The target is a cupin domain-containing protein from Alphaproteobacteria.

Target sequence: MDWYERYGERTAADGAEARLVSQYRFAESWAMWEMHPEGAEVVICTDGAITLIQDIDGDQQSIRLTRGEYAINPPGVWHTADVDTEAEALFITAGLGTQHRPRT

Starting antibody Fv, numbered sequentially along each chain: VH: QVQLVQSGAEVKETGESLNISCKVSGNKLSSFVISWVRQMPGNGLEWMGRINAFEGLINYRPSFQGHVTISADKSTSTAYLQWRSLKASDTAMYYCARNLSPTPFYLLALASLAIWGQGTMVTVSS VL: EIVMTQSPLTLPVTPGAPASISCRSSQSRLLGLVDPYPDWYLQKPGQSPQLLIYLTSARASGVPDRFSGSGSGTDFTLKISRVEAEDVGVYYCMQSPLGNDFGQGTRLEIK

Folding the sequences together gives this model.
Amino acid sequence: MDWYERYGERTAADGAEARLVSQYRFAESWAMWEMHPEGAEVVICTDGAITLIQDIDGDQQSIRLTRGEYAINPPGVWHTADVDTEAEALFITAGLGTQHRPRT
Amino acid sequence: QVQLVQSGAEVKETGESLNISCKVSGNKLSSFVISWVRQMPGNGLEWMGRINAFEGLINYRPSFQGHVTISADKSTSTAYLQWRSLKASDTAMYYCARNLSPTPFYLLALASLAIWGQGTMVTVSS
Amino acid sequence: EIVMTQSPLTLPVTPGAPASISCRSSQSRLLGLVDPYPDWYLQKPGQSPQLLIYLTSARASGVPDRFSGSGSGTDFTLKISRVEAEDVGVYYCMQSPLGNDFGQGTRLEIK
């Protein structure tokens, strides 16, 4: 069973409270906006620096994170990120119904 | 500027093993996903599977699982497609391709194949 | 399993005329995971495929604005407002997240 099928199976059983924990290393800014409608996402910077950008009611808010710092993407808030050199971050995500759109 | 450089064309016989490669040049230390795509002569594109080399996740199209092995070597930024025993029906062009740009958690949704290798022609005679 | 069905499979077009290619997916949603987003690819004769459109309607870098994508649910469309000779090739739609299945391809030809 692949990772997406297992998460989908668990989400069906747990409903909106299911969470996925993932870790990624970035060497480039994101090309997409992402939005999680069914719950908040916690973003924790574990290495380097990442600038989280949230679109709140048409206003973009930037949150710079370095190692040990975190931010929360509220449900329904479109977000993306800039990475100047490198970053590593841990994500705790309510994945149901997640959407993407182009950044530019 | 990221490029995918594939190993050269192969002429093989049925029953032989084969390992073809896809090297990511200009690589940065980052999460990435490499997909393999088959194009049989005169036919369309078929997605075979993918590997997330940094996180170690591999997904196969069910029709290819057990027939091919997808792997990667993170230290050399190289993905591999391997056959233990080739069939004549394995004659095809094989492409590797990398995702547009990952966002966390949902790399599958961003499996838009933005960067393509030049292709490796594999010819299998009986 | 998601099946992508393209039409037409062969599309002869007079230079300068518009063209439209349809793609239908067999499934519109995957159990509350990320909604599927069709991509469009062009394979010119003798070349590797190239990404044209992603996320239904976003143009990839360097793709002319005469290419546009649209659609929702299971029905998606690629349009070329004025076909040029360099647009000849085979067009594929592709859908993720589970298994990146391509459509059968639409061969665009100049007549």
């Amino acid at each position: 069973m692949d990772w997406y099928e297992r998460y989908g199976e668990r989400t069906a059983a747990d409903g909106a409270e299911a969470r996925l924990v993932s870790q990624y290393r970035f060497a480039e800014s994101w090309a997409m906006w992402e939005m999680h409608p069914e719950g908040a996402e916690v973003v924790i910077c574990t290495d380097g620096a990442i600038t989280l950008i949230q679109d709140i009611d048409g206003d973009q808010q930037s949150i710079r994170l370095t190692r040990g710092e975190y931010a929360i993407n509220p449900p329904g808030v479109w977000h993306t990120a800039d990475v100047d050199t490198e970053a590593e971050a841990l994500f705790i995500t309510a994945g149901l119904g997640t959407q993407h759109r182009p950044r530019t | 500027q990221v490029q995918l450089v594939q190993s050269g064309a192969e002429v093989k016989e049925t029953g032989e093993s084969l390992n073809i490669s896809c090297k990511v040049s200009g690589n940065k230390l980052s999460s990435f996903v490499i997909s393999w795509v088959r194009q049989m002569p005169g036919n369309g594109l078929e997605w075979m599977g993918r590997i997330n080399a940094f996180e170690g996740l591999i997904n196969y199209r069910p029709s290819f699982q057990g027939h091919v092995t997808i792997s990667a070597d993170k230290s050399t930024s190289t993905a591999y497609l391997q056959w233990r025993s080739l069939k004549a029906s394995d004659t095809a062009m094989y492409y590797c391709a990398r995702n547009l740009s990952p966002t966390p958690f949902y790399l599958l949704a961003l499996a838009s194949l933005a960067i393509w290798g030049q292709g490796t022609m594999v010819t299998v005679s009986s | 399993e998601i099946v992508m069905t393209q039409s037409p499979l062969t599309l002869p077009v007079t230079p300068g005329a518009p063209a439209s290619i349809s793609c239908r997916s067999s499934q519109s949603r995957l159990l509350g995971l990320v909604d599927p987003y069709p991509d469009w690819y062009l394979q010119k004769p003798g070349q590797s495929p190239q990404l044209l459109i992603y996320l239904t309607s976003a143009r990839a870098s360097g793709v002319p604005d005469r290419f546009s994508g649209s659609g929702s649910g299971t029905d998606f469309t690629l349009k070329i407002s004025r076909v040029e000779a360099e647009d000849v090739g085979v067009y594929y739609c592709m859908q993720s997240p589970l298994g990146n299945d391509f459509g059968q391809g639409t061969r665009l030809e100049i007549k």

Every structure and outcome here comes from computation rather than measurement.

Problem: VH Ser101 touches target Ala31, VH Leu108 meets Tyr4, VH Ala109 grazes His100, and VL Leu55 rests against Met32 and His100 to Pro102. What do VH S101F, L108G and A109V with VL L55N do to the interaction?

Solution: They are predicted to loosen it, so the starting design remains the current lead. No reliable binding arrangement emerges. Removing both leucines may cost hydrophobic contact, but no change is tested alone.

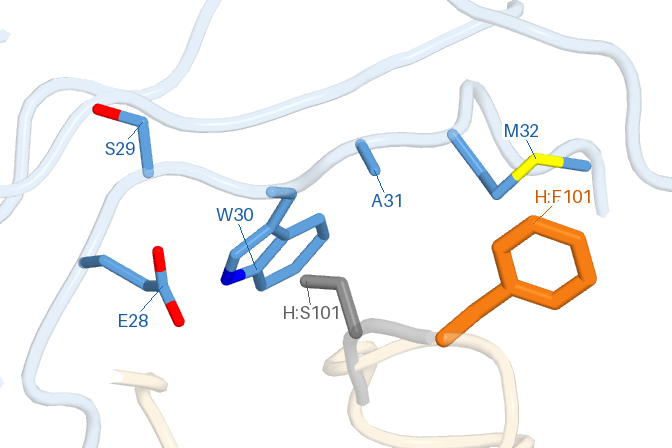
VH S101F beside target Glu28 to Met32, with the old side chain gray, the new one orange and target residues blue. Throughout, dashed lines are the polar contacts of just the one model drawn; the text counts only contacts that most of the models share.

Problem: VH Pro104 sits among target Tyr24, Phe26, Trp30 and Phe91, while VH Phe105 contacts Tyr7, Leu20, Thr93 and Gly95. Are VH P104L and F105Y likely to hurt the interaction?

Solution: Yes, predicted binding is far worse, and the complex cannot be modelled with confidence. This CDR-H3 tip may need proline's compact ring, or have no room for an added hydroxyl.

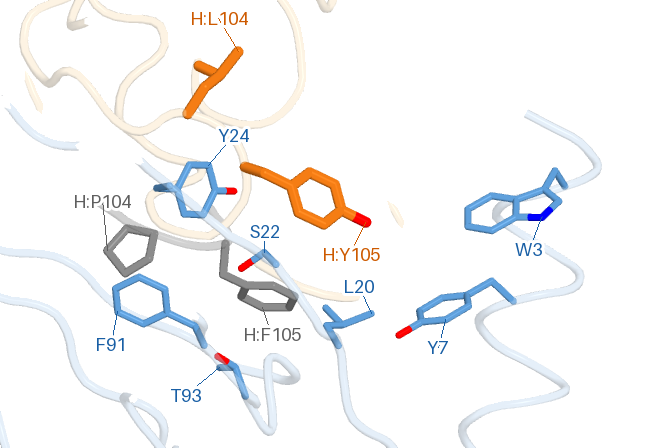
VH P104L and F105Y with target Tyr7, Leu20, Tyr24 and Phe91.

Problem: Neither VH Asn52 nor VL Asp35 touches the target consistently. Is VH N52I with VL D35T an upgrade?

Solution: Yes, a large predicted upgrade, and this becomes the current lead. VH Ile52 still makes no lasting contact, and VL Thr35 only brushes target Thr98. Elsewhere, VH Pro102 settles against target Phe26, Glu28 and Trp30, while VH Thr103 loses its hydrogen bonds to Glu34 and His100. The benefit may be indirect, through loop shape or less negative charge near an acidic target.

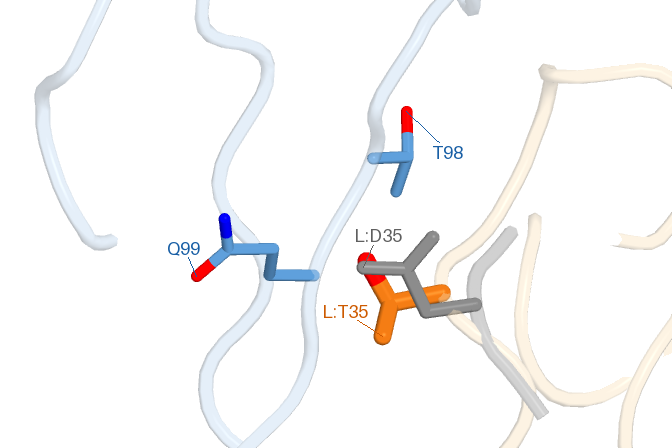
VL D35T beside target Thr98 and Gln99.

Problem: VH Pro102 now meets target Phe26, Glu28 and Trp30, and VH Pro104 meets Tyr24, Trp30 and Phe91. Does VH P102L with P104H at least match the current lead?

Solution: No, it is predicted to fall far short, with no dependable placement on the target. Bulkier side chains may crowd the aromatic patch or reshape the loop.

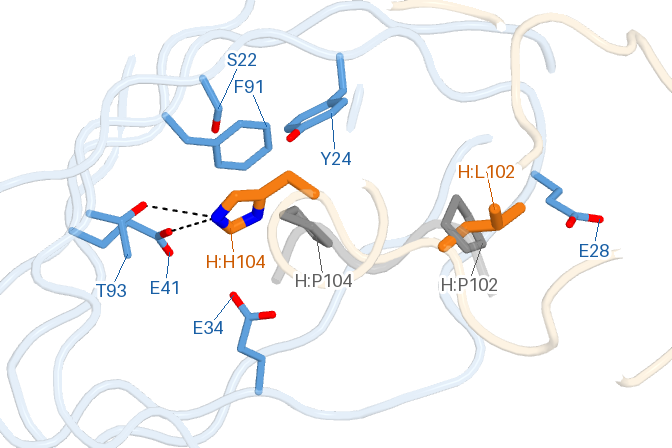
VH P102L and P104H with target Tyr24, Glu28, Glu34 and Phe91.

Problem: VL Thr35 brushes target Thr98, and VL Leu98 contacts Asp2. What do VL T35R and L98F do to the interaction?

Solution: They loosen it greatly in the prediction. VL Arg35 finds no stable partner, while VL Phe98 reaches target Met1 and Tyr4. CDR-H3 loses contacts with target Ala31, Glu34 and His100, suggesting that extra bulk at the edge disturbs the center.

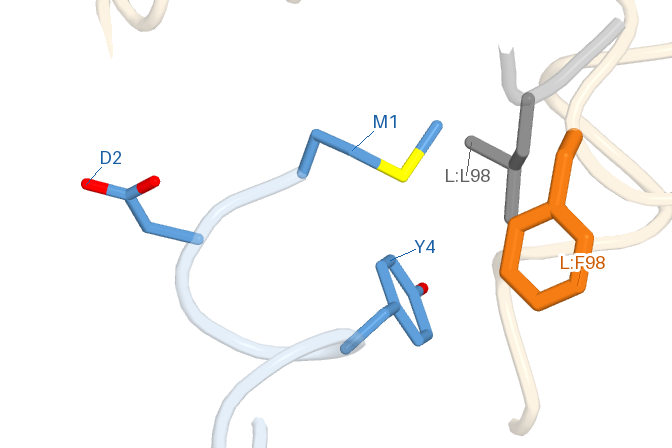
VL L98F with target Met1, Asp2 and Tyr4.

Problem: VH Arg98 forms a salt bridge with target Glu28, VH Ser101 hydrogen-bonds to Ala31's backbone, VH Tyr106 lies against Met32 and His100, and VL Leu31 touches Glu5. Are VH R98L, S101R and Y106W with VL L31G likely to hurt?

Solution: Yes, expected binding drops sharply, and the modelled placement is uncertain. Leucine cannot form the salt bridge, one plausible cause among several.

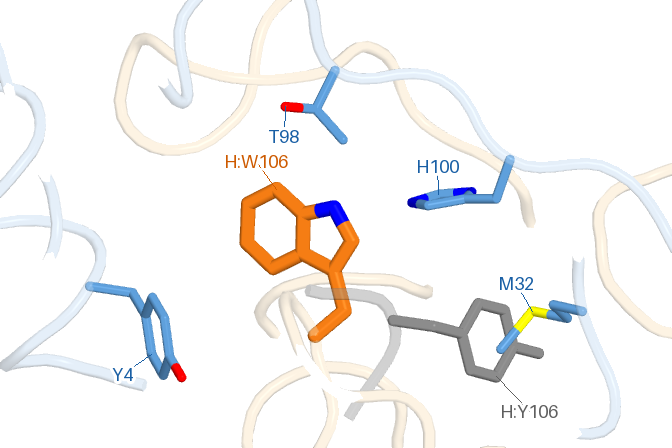
VH Y106W with target Tyr4, Met32, Thr98 and His100.

Problem: VH Ser31 hydrogen-bonds to target Arg25's backbone, and VH Tyr106 contacts Met32 and His100. VL Leu33 meets target Tyr4, Tyr7 and Gly8 and pairs backbones with Gly97 and Thr98, while VL Val34 touches Thr98. Are VH S31D and Y106R with VL L33N and V34A an upgrade?

Solution: No, a large predicted downgrade, with no trustworthy complex to inspect. Making these hydrophobic side chains polar or smaller may weaken the fit.

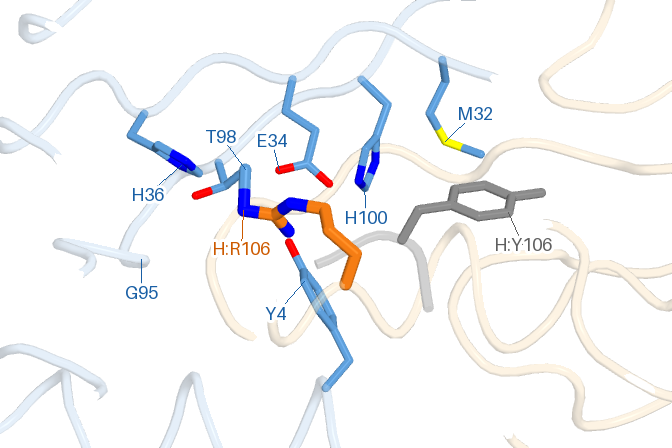
VH Y106R with target Met32, Glu34, His36 and His100.

Problem: VL Tyr54 and Leu55 both cover target Met32 and Pro102, VL Leu98 touches Asp2, and VH Arg50 has no regular partner. Does VH R50I with VL Y54K, L55Y and L98I at least equal the current lead?

Solution: No, it is predicted to fall well below it, and no clear binding geometry appears. The largely nonpolar patch may suit neither lysine's charge nor a bulkier neighbor, though the changes cannot be separated.

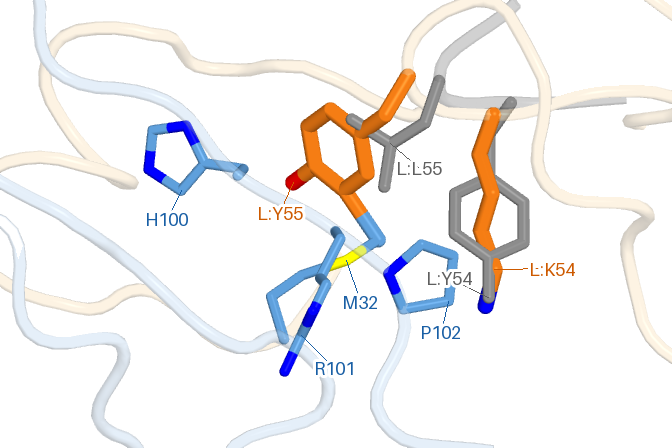
VL Y54K and L55Y with target Met32, His100, Arg101 and Pro102.

Problem: VH Pro102 lies against target Phe26, Glu28 and Trp30, and VH Thr103 against Trp30, Met32 and Glu34. What do VH P102G and T103P do to the interaction?

Solution: They are predicted to tighten it, and this design becomes the current lead. VH Gly102 touches the target only lightly, while VH Pro103 keeps threonine's partners. A flexible glycine followed by a rigid proline may help the loop turn. Elsewhere, VH Ser31 trades its bonds to target Arg25's backbone for one to the side chain, and VH Lys28 approaches that same arginine.

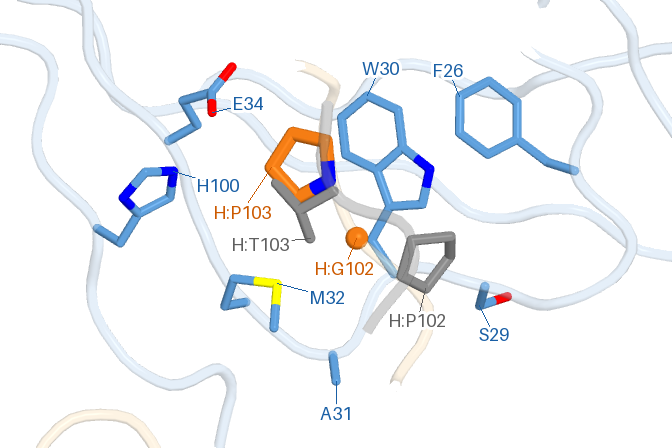
VH P102G and T103P with target Phe26, Trp30, Met32 and Glu34.

Problem: VH Ser31 hydrogen-bonds to target Arg25, VH Pro104 contacts Tyr24, Trp30 and Phe91, VL Tyr37 bonds to His100's backbone, and VL Leu98 grazes Tyr4. Are VH S31L and P104D with VL Y37S and L98I likely to hurt?

Solution: Yes, severely, by prediction. VH Asp104 hydrogen-bonds to target Thr93 but sits near Glu34 and Glu41, which probably repel it. VH Leu31 touches target Arg25 without the hydrogen bond, and VL Ser37 no longer reaches His100. Closer contact between VL Ile98 and target Tyr4 does not compensate.

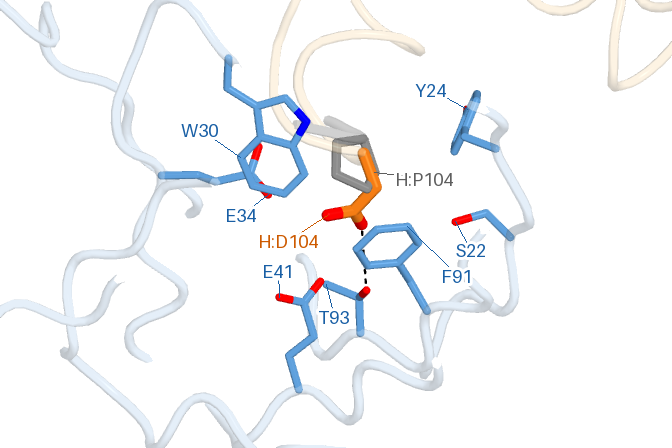
VH P104D with target Tyr24, Glu34, Glu41, Phe91 and Thr93.

Problem: VH Ile58 makes no lasting target contact, and VL Gly32 skims target Leu96 and Gly97. Is VH I58K with VL G32L an upgrade?

Solution: No, more of a predicted sidegrade, so the current lead stays. VH Lys58 just reaches target Asp2, and VL Leu32 grazes Tyr4. Both positions seem too peripheral to matter much, even though VH Asn59 gains a hydrogen bond to target Asp2.

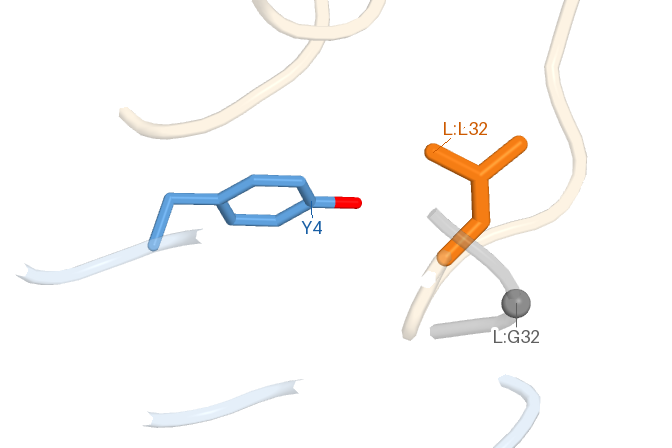
VL G32L beside target Tyr4.

Problem: VH Ser31 bonds to target Arg25, and VH Arg98 pairs with Glu28. Does VH S31Y with R98H do at least as well as the current lead?

Solution: No, it falls short in the prediction. VH Tyr31 spreads over target Arg25 to Ala27 and hydrogen-bonds to Glu86, but the shorter, mostly neutral VH His98 leaves the target. The lost salt bridge may outweigh the new contacts.

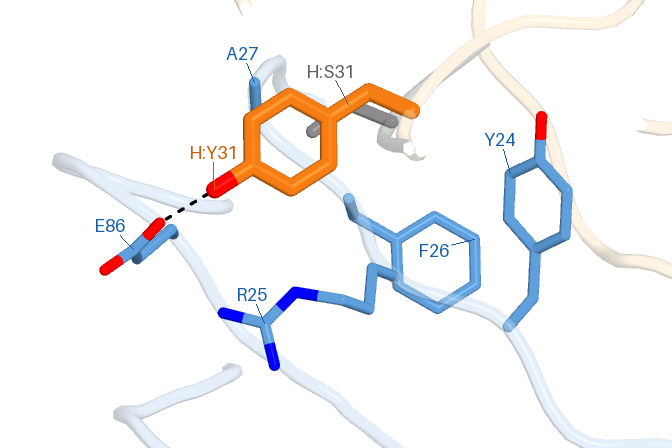
VH S31Y with target Arg25, Phe26, Ala27 and Glu86.

Problem: VH Lys28 sits near the similarly charged target Arg25, and VH Ala109 touches Tyr4. VL Gly32 skims target Leu96 and Gly97, and VL Leu33 contacts Tyr4, Tyr7, Gly8, Thr11 and Leu96. What do VH K28Q and A109Y with VL G32L and L33Y do to the interaction?

Solution: They tighten the predicted interaction, making this the current lead. VH Gln28 replaces the like-charge pairing with a hydrogen bond to target Glu86. VL Tyr33 bonds to the backbone of target Thr11 and keeps the backbone pairing with Gly97 and Thr98. These are plausible contributors, since VH Tyr109 only brushes target Tyr7 and VL Leu32 makes no lasting contact, but neither is isolated.

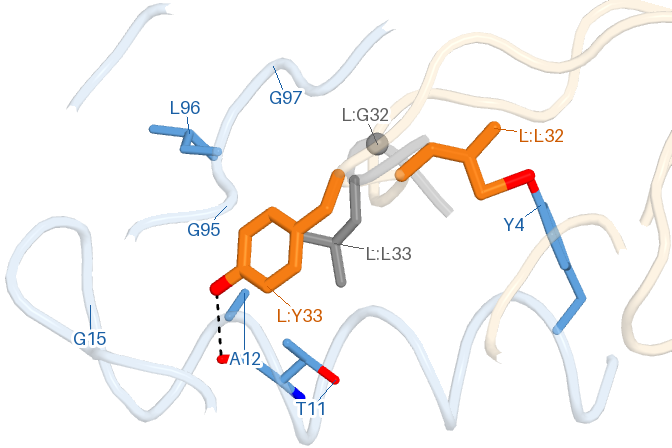
VL G32L and L33Y with target Thr11, Leu96 and Gly97.

Problem: VH Phe54 covers target Gln23 to Arg25 and Glu88. VH Tyr106 contacts target Met32 and His100, and its backbone bonds to Glu34 and His100. Are VH F54Y and Y106W likely to hurt?

Solution: Yes, predicted binding is weaker. VH Tyr54 adds a hydrogen bond to target Glu88, but VH Trp106 loses the backbone bonds, and VH Phe105 loses its own to Glu34. The larger ring may displace CDR-H3.

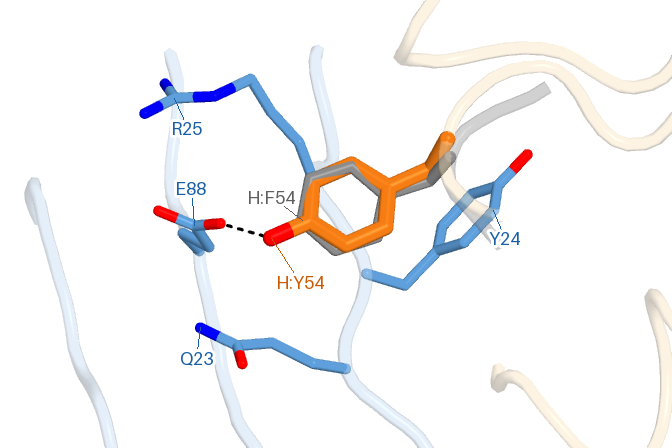
VH F54Y with target Gln23, Tyr24, Arg25 and Glu88.

Problem: VH Ile52 and Leu107 both rest against target Tyr24. Is VH I52R with L107I an upgrade?

Solution: No, the prediction is about level, and the current lead stays. Both keep touching target Tyr24, and VH Arg52 bonds to Gln23's backbone, while VH Phe54 loses Tyr24. Gains and losses may cancel.

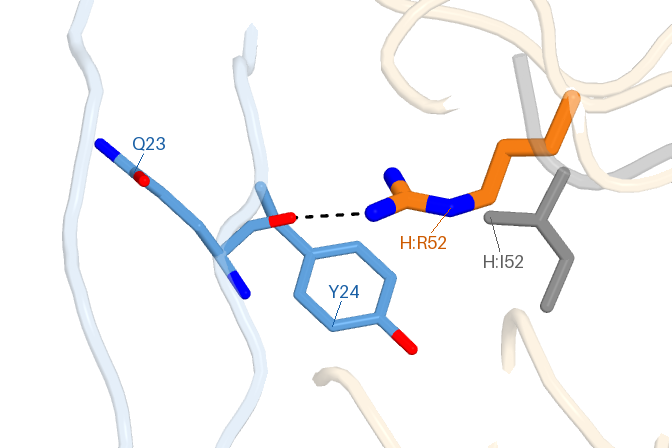
VH I52R with target Gln23 and Tyr24.

Problem: VL Ser28 has no regular target partner. VL Tyr54 contacts target Ala31 and Met32 and hydrogen-bonds to Ala31's backbone. Does VL S28Y with Y54F at least match the current lead?

Solution: Yes, it roughly matches in predicted binding, but does not replace it. VL Tyr28 stays clear of the target, and VL Phe54 keeps the ring contacts, suggesting that the hydroxyl is dispensable. VL Tyr37 loses target His100, while VL Arg29 gains a salt bridge with Glu5.

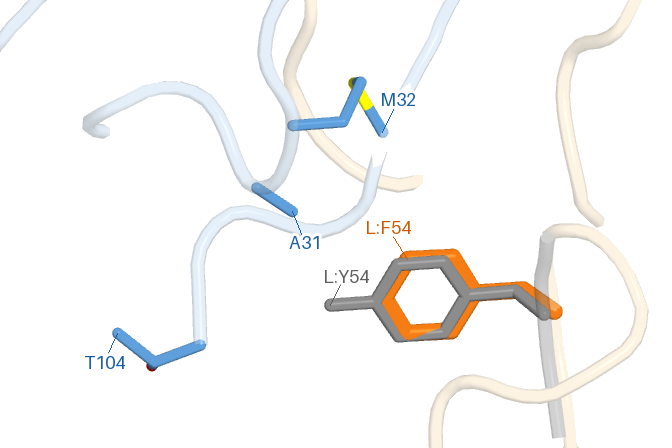
VL Y54F with target Ala31, Met32 and Thr104.

The best design carries VH K28Q, N52I, P102G, T103P and A109Y with VL G32L, L33Y and D35T. Its interface is confidently modelled, and its predicted binding is far better than the start's.

Final sequence: VH: QVQLVQSGAEVKETGESLNISCKVSGNQLSSFVISWVRQMPGNGLEWMGRIIAFEGLINYRPSFQGHVTISADKSTSTAYLQWRSLKASDTAMYYCARNLSGPPFYLLYLASLAIWGQGTMVTVSS VL: EIVMTQSPLTLPVTPGAPASISCRSSQSRLLLYVTPYPDWYLQKPGQSPQLLIYLTSARASGVPDRFSGSGSGTDFTLKISRVEAEDVGVYYCMQSPLGNDFGQGTRLEIK

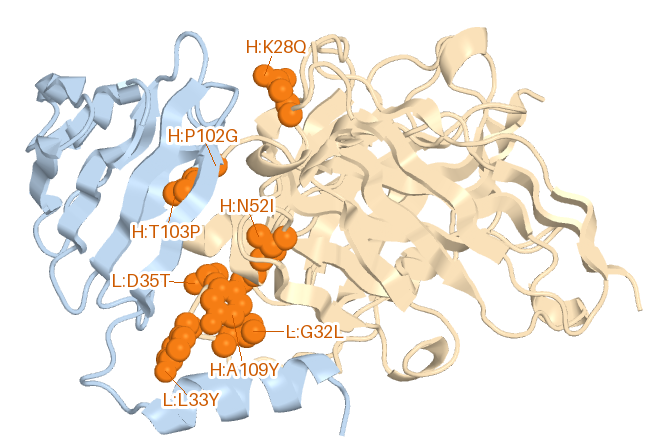
The final complex, with the target pale blue, the binder pale orange and side chains that differ from the start as orange spheres.

The predictions favor a compact, hydrophobic CDR-H3 tip. VH Gly102, Pro103 and Pro104 fit along target Trp30, Met32, Tyr24 and Phe91, VH Phe105 reaches Leu20 and Thr93, and VH Tyr106 lies against Met32 and His100, with backbone hydrogen bonds holding the loop to Glu34 and His100.

Around that core, they favor arginine at VH 98 opposite target Glu28, a neutral polar residue at VH 28 near Arg25 and Glu86, tyrosine at VL 33 beside Thr11, and threonine at VL 35 alongside Thr98. An aromatic ring at VL 54 and leucine at VL 55 cover target Met32. VH 52, 58 and 107 and VL 28 and 32 appear more tolerant.

Since the changes came in groups, the cautions are inferences: avoid bulk or negative charge at VH 104, tryptophan at VH 106, and giving up the salt bridge to target Glu28. An extra hydrogen bond at the edge is unlikely to repay a disturbed core.